Designing a Minibinder for Mitochondrial Glutaredoxin-Related Protein 5

The target, glutaredoxin-related protein 5 from Neoptera: MSGKLILRQLLRQGIVAQRMPMFKRFESATTASGATNFNKDTLKQLVNTNKVVIFMKGNPEAPKCGFSNAVVQILRMHGVQYDAHDVLQSDELRQSIKEFSDWPTIPQVYINGEFVGGCDILLQMHQSGDLIEELKKVGIESILLKEADNKDNTKAD

The starting binder, 92 residues long: RNRRFRRAREALIRMFLSIIRAMEIFEDAMDDLLDEIGDDRGASHHPDPTRKGDPDIAADLYKNFREFFERAFDEFFRQLDRFLLYRLLHKQ

The two are predicted to dock like this:
Amino acid sequence: MSGKLILRQLLRQGIVAQRMPMFKRFESATTASGATNFNKDTLKQLVNTNKVVIFMKGNPEAPKCGFSNAVVQILRMHGVQYDAHDVLQSDELRQSIKEFSDWPTIPQVYINGEFVGGCDILLQMHQSGDLIEELKKVGIESILLKEADNKDNTKAD
Amino acid sequence: RNRRFRRAREALIRMFLSIIRAMEIFEDAMDDLLDEIGDDRGASHHPDPTRKGDPDIAADLYKNFREFFERAFDEFFRQLDRFLLYRLLHKQ
């Protein structure tokens, strides 16, 4: 498909997303240079490498998307150690992780190997306090809870 | 009094989260399309700069829009005091 045609559609339609043949990309990844690498078993291992694992655009030091940046900042506020995978390094990873989670966007957050959601869901959990409770379930104590308890911190305003 | 204010706040938060979700979908789909265009653009700037609808111009417009939206989102995120909101909600 011509790049000029795609750009004209973007200019005229704005947010109209045509149904993309995402499964065709996944199918064309059958070149299978070994094993590789983003089949369901491999992704299952990847999301279990740490208690919190995320897939993002860019890396935590230089996010390439504002939604990926928001996820990183929320996790930093809680003092969470996590593994981050930059999907911009591999189109195969980007497509495969979306199919793995049945979730069509990046970022994606996994806690204890279970898909939690994207930026909107993590922000909701942060605002509600549910994120602290989910982190407790996997043995992570949020520093926000520790600071609230220890200091009676009125400067947090 | 507190029930009405809480319900209104919760409805506004749900509305905002829905907007964030819609924008995540839009931005991700557009980034995919622009990555396909960017590969061609990197190899050759464009063969005919005099034609209207040049892909470089449209890609630049989208990138400018994305930067504007992301700055607005970052500003909103910063203005929401996540720590303060958390403390209010965590009071249980």

The site included a hydrophobic stretch around target Phe67, Ile74, Met77 and Leu123, a basic patch of Lys57, Arg94 and Lys98, and the backbone of Cys119 and Asp120. The binder's first helix met the polar features, its second lay along the hydrophobic stretch, and both touched target Phe67.

All structures and binding effects here were computed, not measured, and may be mistaken. Each candidate was compared with its parent, the best design up to that point. Changes were always to the binder, and target residues are marked as such.

1. Consider Leu89→His, at a second-helix position with no steady hold on the target. Relative to the parent, predicted affinity was neither appreciably raised nor lowered. Histidine found no partner either, which probably explains the indifference, although the pose shifted and binder Leu17 left target Asp120. The starting design remained the parent.

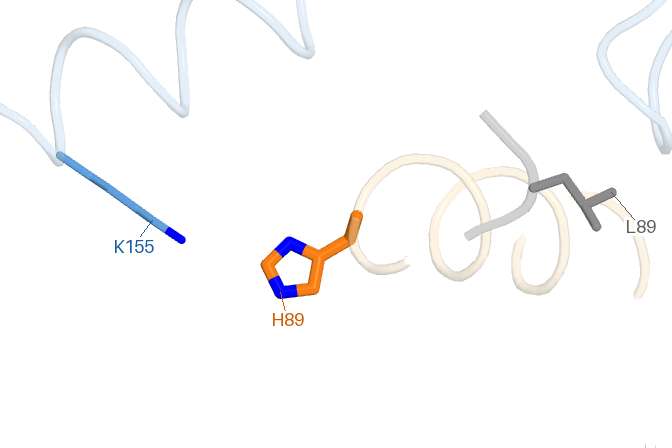
Leu89→His near target Lys155, with the old binder laid onto the new pose; old side chains are gray, new ones orange and target residues blue. Each close-up shows one of several predicted models, with close polar atoms joined by dashes; only those that persist from model to model count as bonds in the text.

2. Asp32→Trp replaced a first-helix acid that formed salt bridges with target Arg94 and Lys98, while Asp56→Met replaced one without a regular partner. On this prediction, the pair would make binding far weaker. No reliable pose emerged, and both changes were dropped. Trading a charge partner of the basic patch for a bulky ring was a plausible cause, though it was not tested alone.

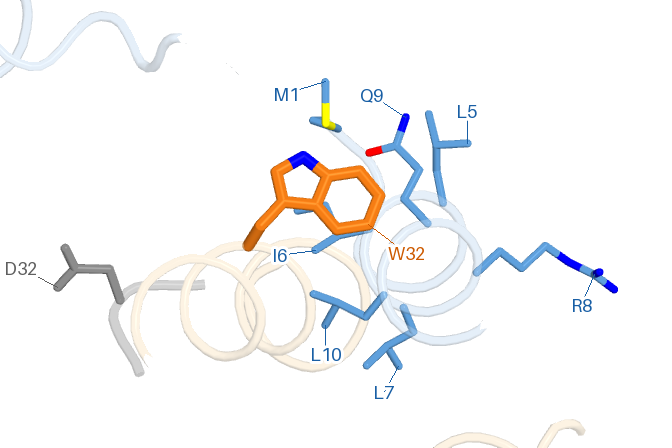
Asp32→Trp laid onto the parent's pose, with target Met1 and Leu5 through Leu10.

3. Ile20→Thr altered a first-helix residue lying against target Phe67 and Asp120. In the second helix, Leu80→Phe replaced a leucine that grazed target Gln127, and Leu84→Ile one without lasting contact. After these changes, the binder was predicted to hold the target more tightly than the parent did. In a shifted pose, Thr20 kept both partners, Phe80 brushed target Leu123, and Ile84 settled against target His126 and Gln127, while binder Leu17 lost target Asp120. The added second-helix packing may have helped, but the credit could not be divided. All three were carried forward.

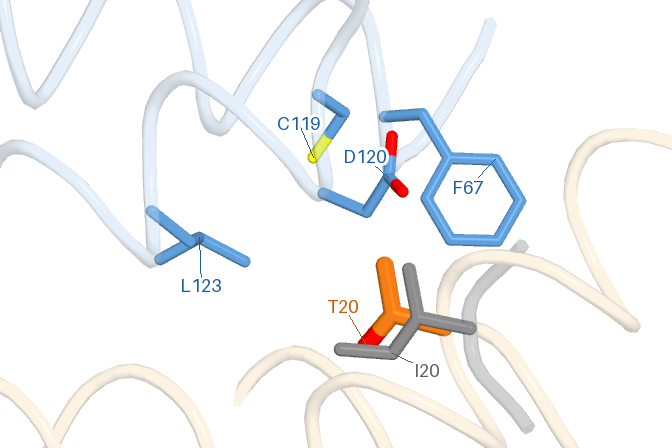
Ile20→Thr beside target Phe67, Cys119, Asp120 and Leu123.

4. Leu85→Pro and Leu89→Phe replaced residues that only skimmed target Leu144 and Asp152, respectively. What they produced was essentially unaltered predicted binding. The pose moved: Pro85 had no steady partner, Phe89 met target Ala148, and binder Leu88 lost target Ile132. Since even proline, a helix breaker, was tolerated, this end of the helix probably contributed little. The parent was retained.

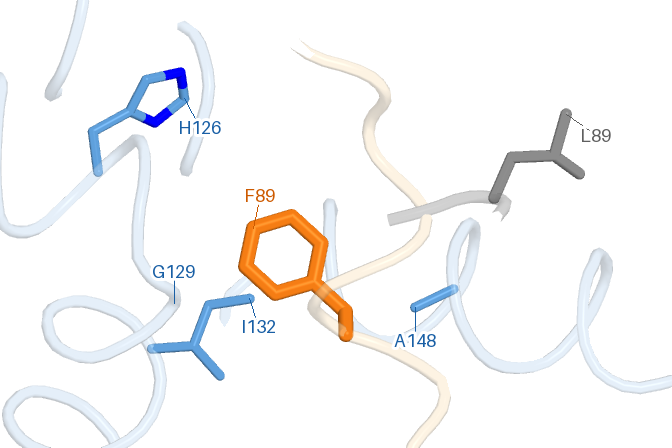
Leu89→Phe with target His126, Gly129, Ile132 and Ala148, the old binder laid onto the new pose.

5. Consider Arg21→Ser with Asp31→Asn, both in the first helix. The arginine had rested on target Trp103 and Asp120 and hydrogen-bonded to target Thr105; the aspartate had paired with target Lys57. Predicted affinity was greatly lowered, and the binder could not be placed with confidence. Serine lacks arginine's reach and asparagine lacks aspartate's charge, so either loss could have been responsible. Neither change was kept.

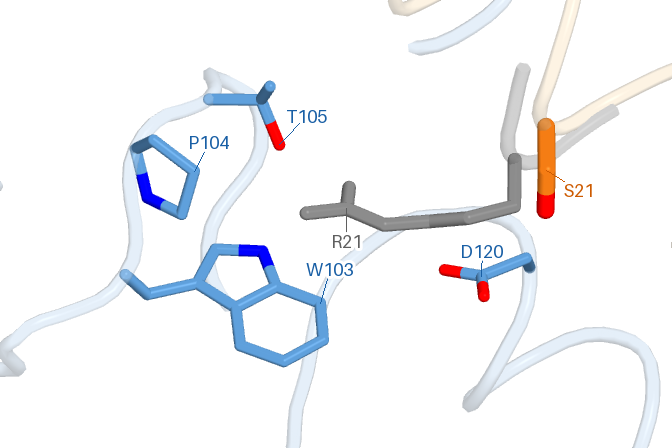
Arg21→Ser laid onto the parent's pose, with target Trp103, Pro104, Thr105 and Asp120.

6. Glu24→Thr came with Ile25→Glu. In the first helix, Glu24 had touched target Phe67, Thr105 and Cys119 and hydrogen-bonded to the backbone of target Cys119 and Asp120, while Ile25 had leaned on target Thr105. On this prediction, binding would be much weaker, and the parent stayed. No dependable structure resulted. Threonine was probably too short to reach that backbone, although the new charge next door may also have hurt.

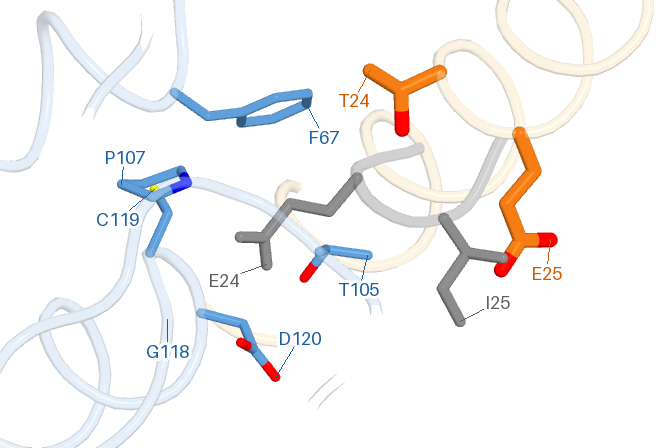
Glu24→Thr and Ile25→Glu laid onto the parent's pose, near target Phe67, Thr105, Cys119 and Asp120.

7. Glu24→Leu, by itself, removed the same backbone-bonding carboxylate, which also sat close to the like charge of target Asp120. After this change, the binder was predicted to hold on far more loosely, with no trustworthy pose, and it was discarded. Leucine's side chain can pack but cannot accept hydrogen bonds, suggesting that those bonds were worth more than any relief from repulsion.

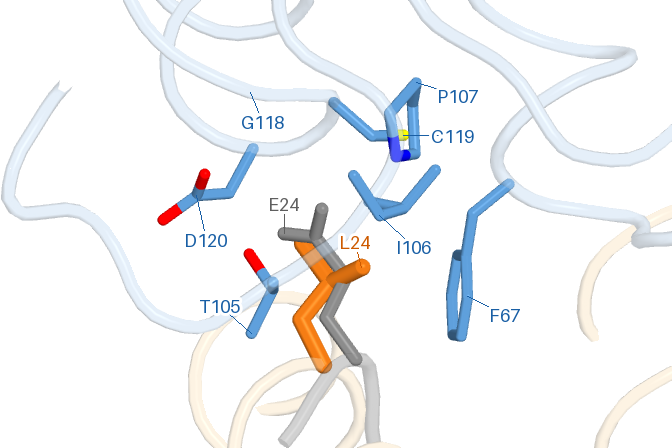
Glu24→Leu among target Phe67, Thr105, Pro107, Cys119 and Asp120.

8. Glu27→Pro replaced a first-helix contact with target Phe67, and Phe77→Ile a second-helix ring nestled against target Gln73, Ile74, Met77 and Leu123. What the pair produced was far weaker predicted binding and an uncertain placement, so it was rejected. Proline may have distorted the helix within the interface, isoleucine may have underfilled the ring's space, or both.

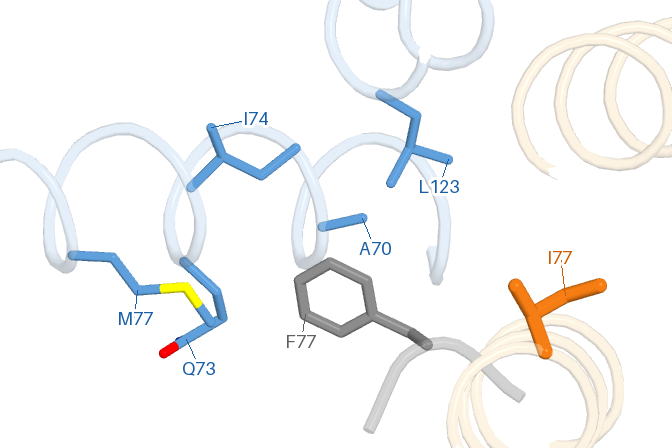
Phe77→Ile laid onto the parent's pose, with target Ala70, Gln73, Ile74, Met77 and Leu123.

9. Consider Phe69→Asn, where a second-helix ring had lain against target Phe67. Relative to the parent, computed affinity was lowered, and the change was dropped. No clear pose was available to inspect, but a small polar amide presumably made a poor substitute for contact between aromatic rings.

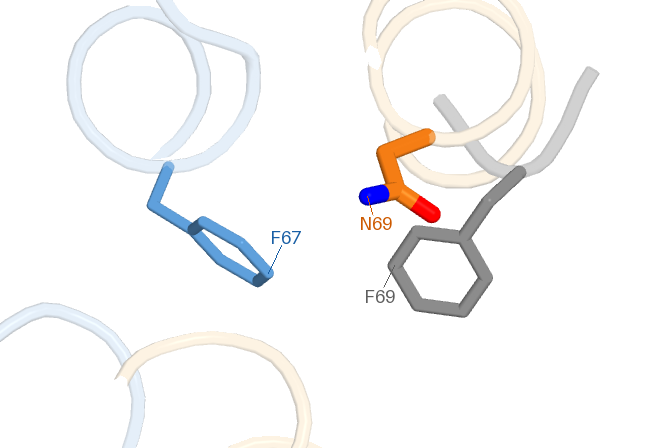
Phe69→Asn beside target Phe67.

10. Thr20→Ile restored the original residue beside target Phe67 and Asp120. With it came Ile84→Asn, at a contact with target His126 and Gln127, and Arg87→Gln, at a hydrogen bond to target Gln127. On this prediction, the three would make binding weaker. Ile20 added target Cys119, but Asn84 and Gln87 had no steady partners. As the pose shifted, binder Phe77 lost target Ile74 and Leu123, and binder Leu88 lost target Ile132. A loosened second helix seemed the likeliest cause, and the parent stood.

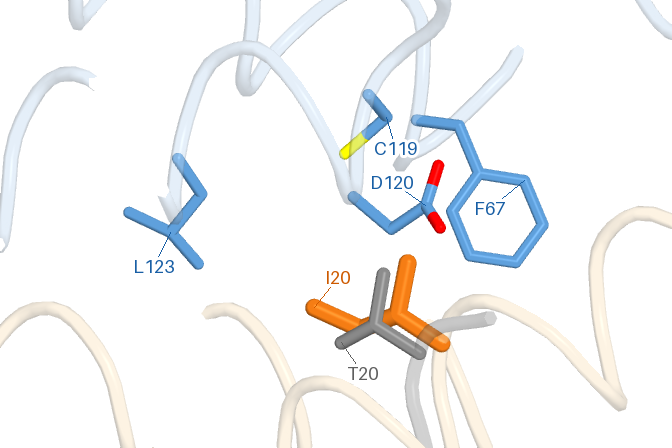
Thr20→Ile with target Phe67, Cys119, Asp120 and Leu123, the old binder laid onto the new pose.

11. Asp31→Gln neutralized a salt-bridge partner of target Lys57, and Leu85→Ile altered a glancing contact with target Leu144. Afterwards, the binder was expected to hold on more loosely than the parent, which was kept. Its placement was unresolved. Because position 85 had earlier tolerated proline, the missing charge was the stronger suspect.

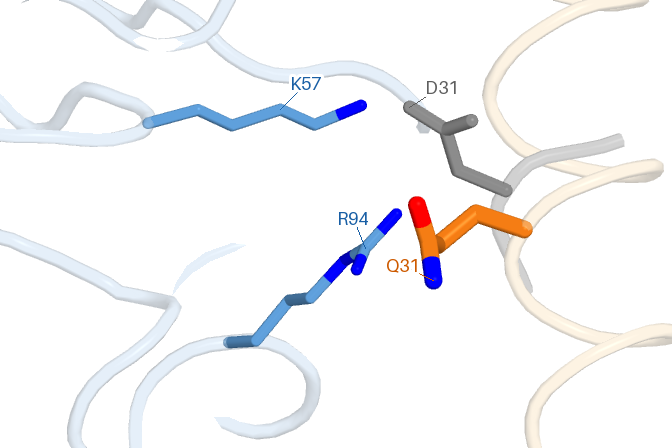
Asp31→Gln laid onto the parent's pose, with target Lys57 and Arg94.

12. Asp28→Glu lengthened a first-helix acid that bridged to target Lys57, Arg94 and Lys98 and touched target Thr105. Asp74→Met replaced a second-helix acid with no stable contact. What they produced was tighter predicted binding. In an adjusted pose, Glu28 kept those contacts and added packing against target Lys98, Met74 reached target Gly66 and Asn69, and binder Thr20 gained target Cys119. Greater reach at either position could explain the gain, and both changes entered the parent.

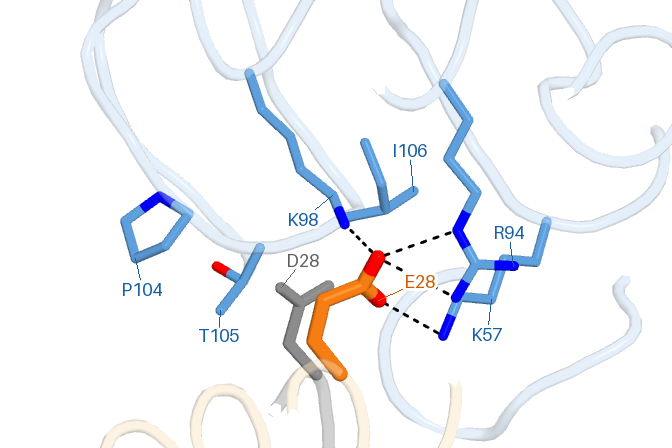
Asp28→Glu with target Lys57, Arg94, Lys98 and Thr105, the old binder laid onto the new pose.

13. Consider Leu17→Val with Asp31→Ser. The first-helix leucine had covered target Leu123 and Gln124, and the aspartate had paired with target Lys57. Modelled affinity was lowered, so neither change survived. Val17 touched target Asp120 and Gln124 but not Leu123, and Ser31 hydrogen-bonded to target Arg94. Binder Phe73 gained target Cys119, but binder Asp32 lost its salt bridges and binder Arg87 its hydrogen bond. Poorer charge pairing would fit the earlier replacements of Asp31, though valine may have contributed.

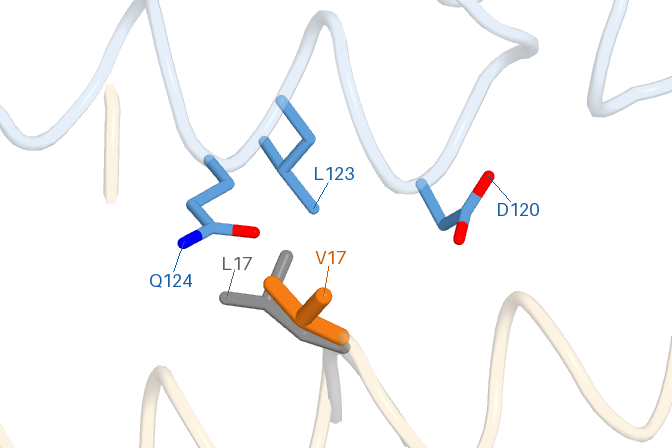
Leu17→Val beside target Asp120, Leu123 and Gln124.

14. Asp35→Ser replaced a first-helix acid that scarcely reached target Arg94, and Asp81→Met a second-helix acid resting on target Met77. On this prediction, the pair would make binding stronger. Ser35 hydrogen-bonded to target Asp91, while Met81 spread over target Ile74, Met77 and His126. The pose shifted, bringing binder Glu27 to target Cys65 and binder Arg66 to the backbone of target Lys64, albeit near the like-charged target Lys57. Methionine probably suited its largely nonpolar surroundings, and serine its acidic neighbor. Both were carried forward, their effects unseparated.

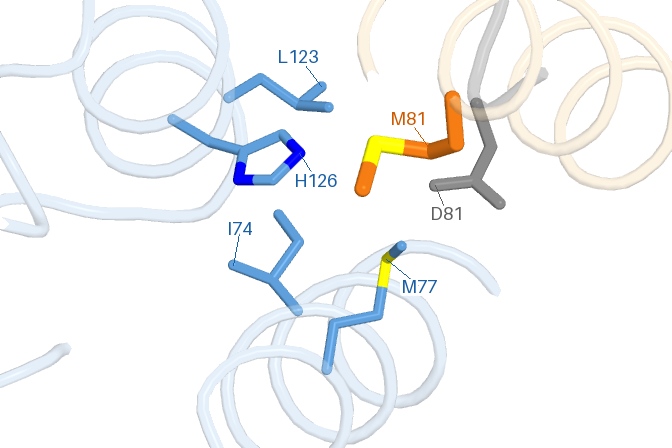
Asp81→Met with target Ile74, Met77, Leu123 and His126.

15. Leu33→Lys changed a first-helix residue that made no sustained contact with the target. After this change, the binder was predicted to hold on more tightly, and it became the parent. Lys33 had no steady partner either, and binder Glu70 lost its packing against target Gly66. The contacts did not explain the improvement.

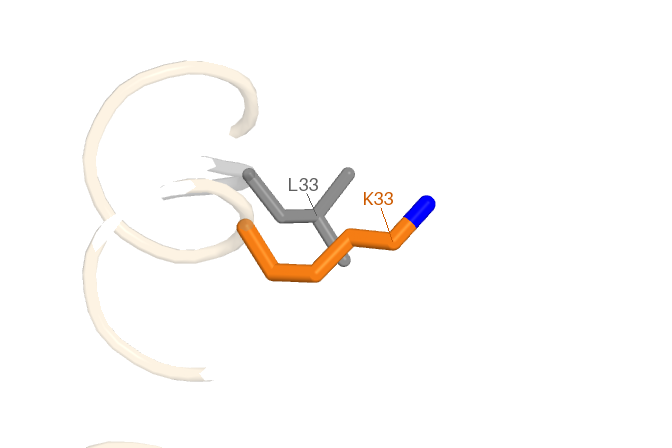
Leu33→Lys, with no target residue near enough to draw.

16. Met23→Arg replaced a first-helix side chain lying against target Phe67. What it produced was much weaker predicted binding, without a credible pose. Burying a charge where several binder side chains gathered around that ring was probably too costly, and the change was not kept.

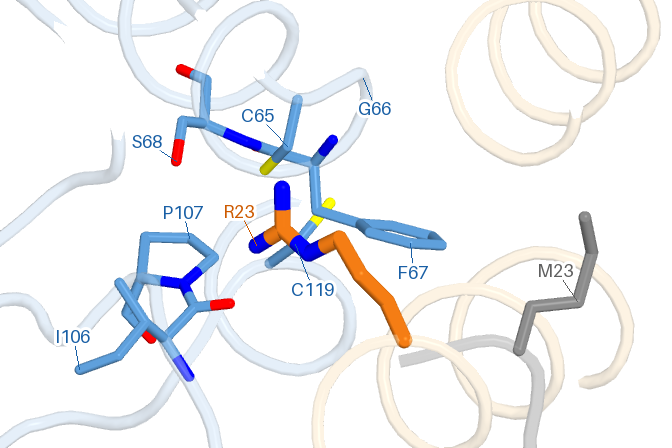
Met23→Arg laid onto the parent's pose, near target Cys65, Phe67, Ile106 and Cys119.

The best design overall was candidate 15, predicted to bind far better than the start. It carried Ile20→Thr, Asp28→Glu, Leu33→Lys, Asp35→Ser, Asp74→Met, Leu80→Phe, Asp81→Met and Leu84→Ile.

Its sequence: RNRRFRRAREALIRMFLSITRAMEIFEEAMDDKLSEIGDDRGASHHPDPTRKGDPDIAADLYKNFREFFERAFMEFFRQFMRFILYRLLHKQ

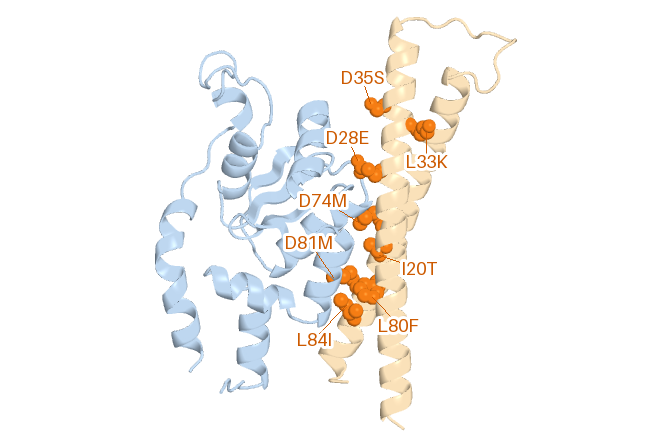
The final complex, with the target pale blue, the binder pale orange and side chains that differ from the start as orange spheres.

On the polar side of the site, the predictions favored a binder with Glu24 to hydrogen-bond to the backbone of target Cys119 and Asp120, Arg21 to reach target Trp103 and Thr105, and acids at 28, 31 and 32 facing the basic patch. Around target Phe67 they favored nonpolar side chains, notably binder Met23 and Phe69, with Phe73 alongside. The rest of the second helix did best with hydrophobic residues: Met74, Phe77, Phe80, Met81 and Ile84. Among these positions, the evidence was cleanest at 23, 24 and 69, each of which was changed alone.

The predictions argued against removing the carboxylate at binder position 24 and against placing charged or polar groups at 23 or 69. Less directly, they discouraged neutralizing 31 or 32, shrinking Leu17, Arg21 or Phe77, making 84 polar, and putting proline in the middle of the binding surface.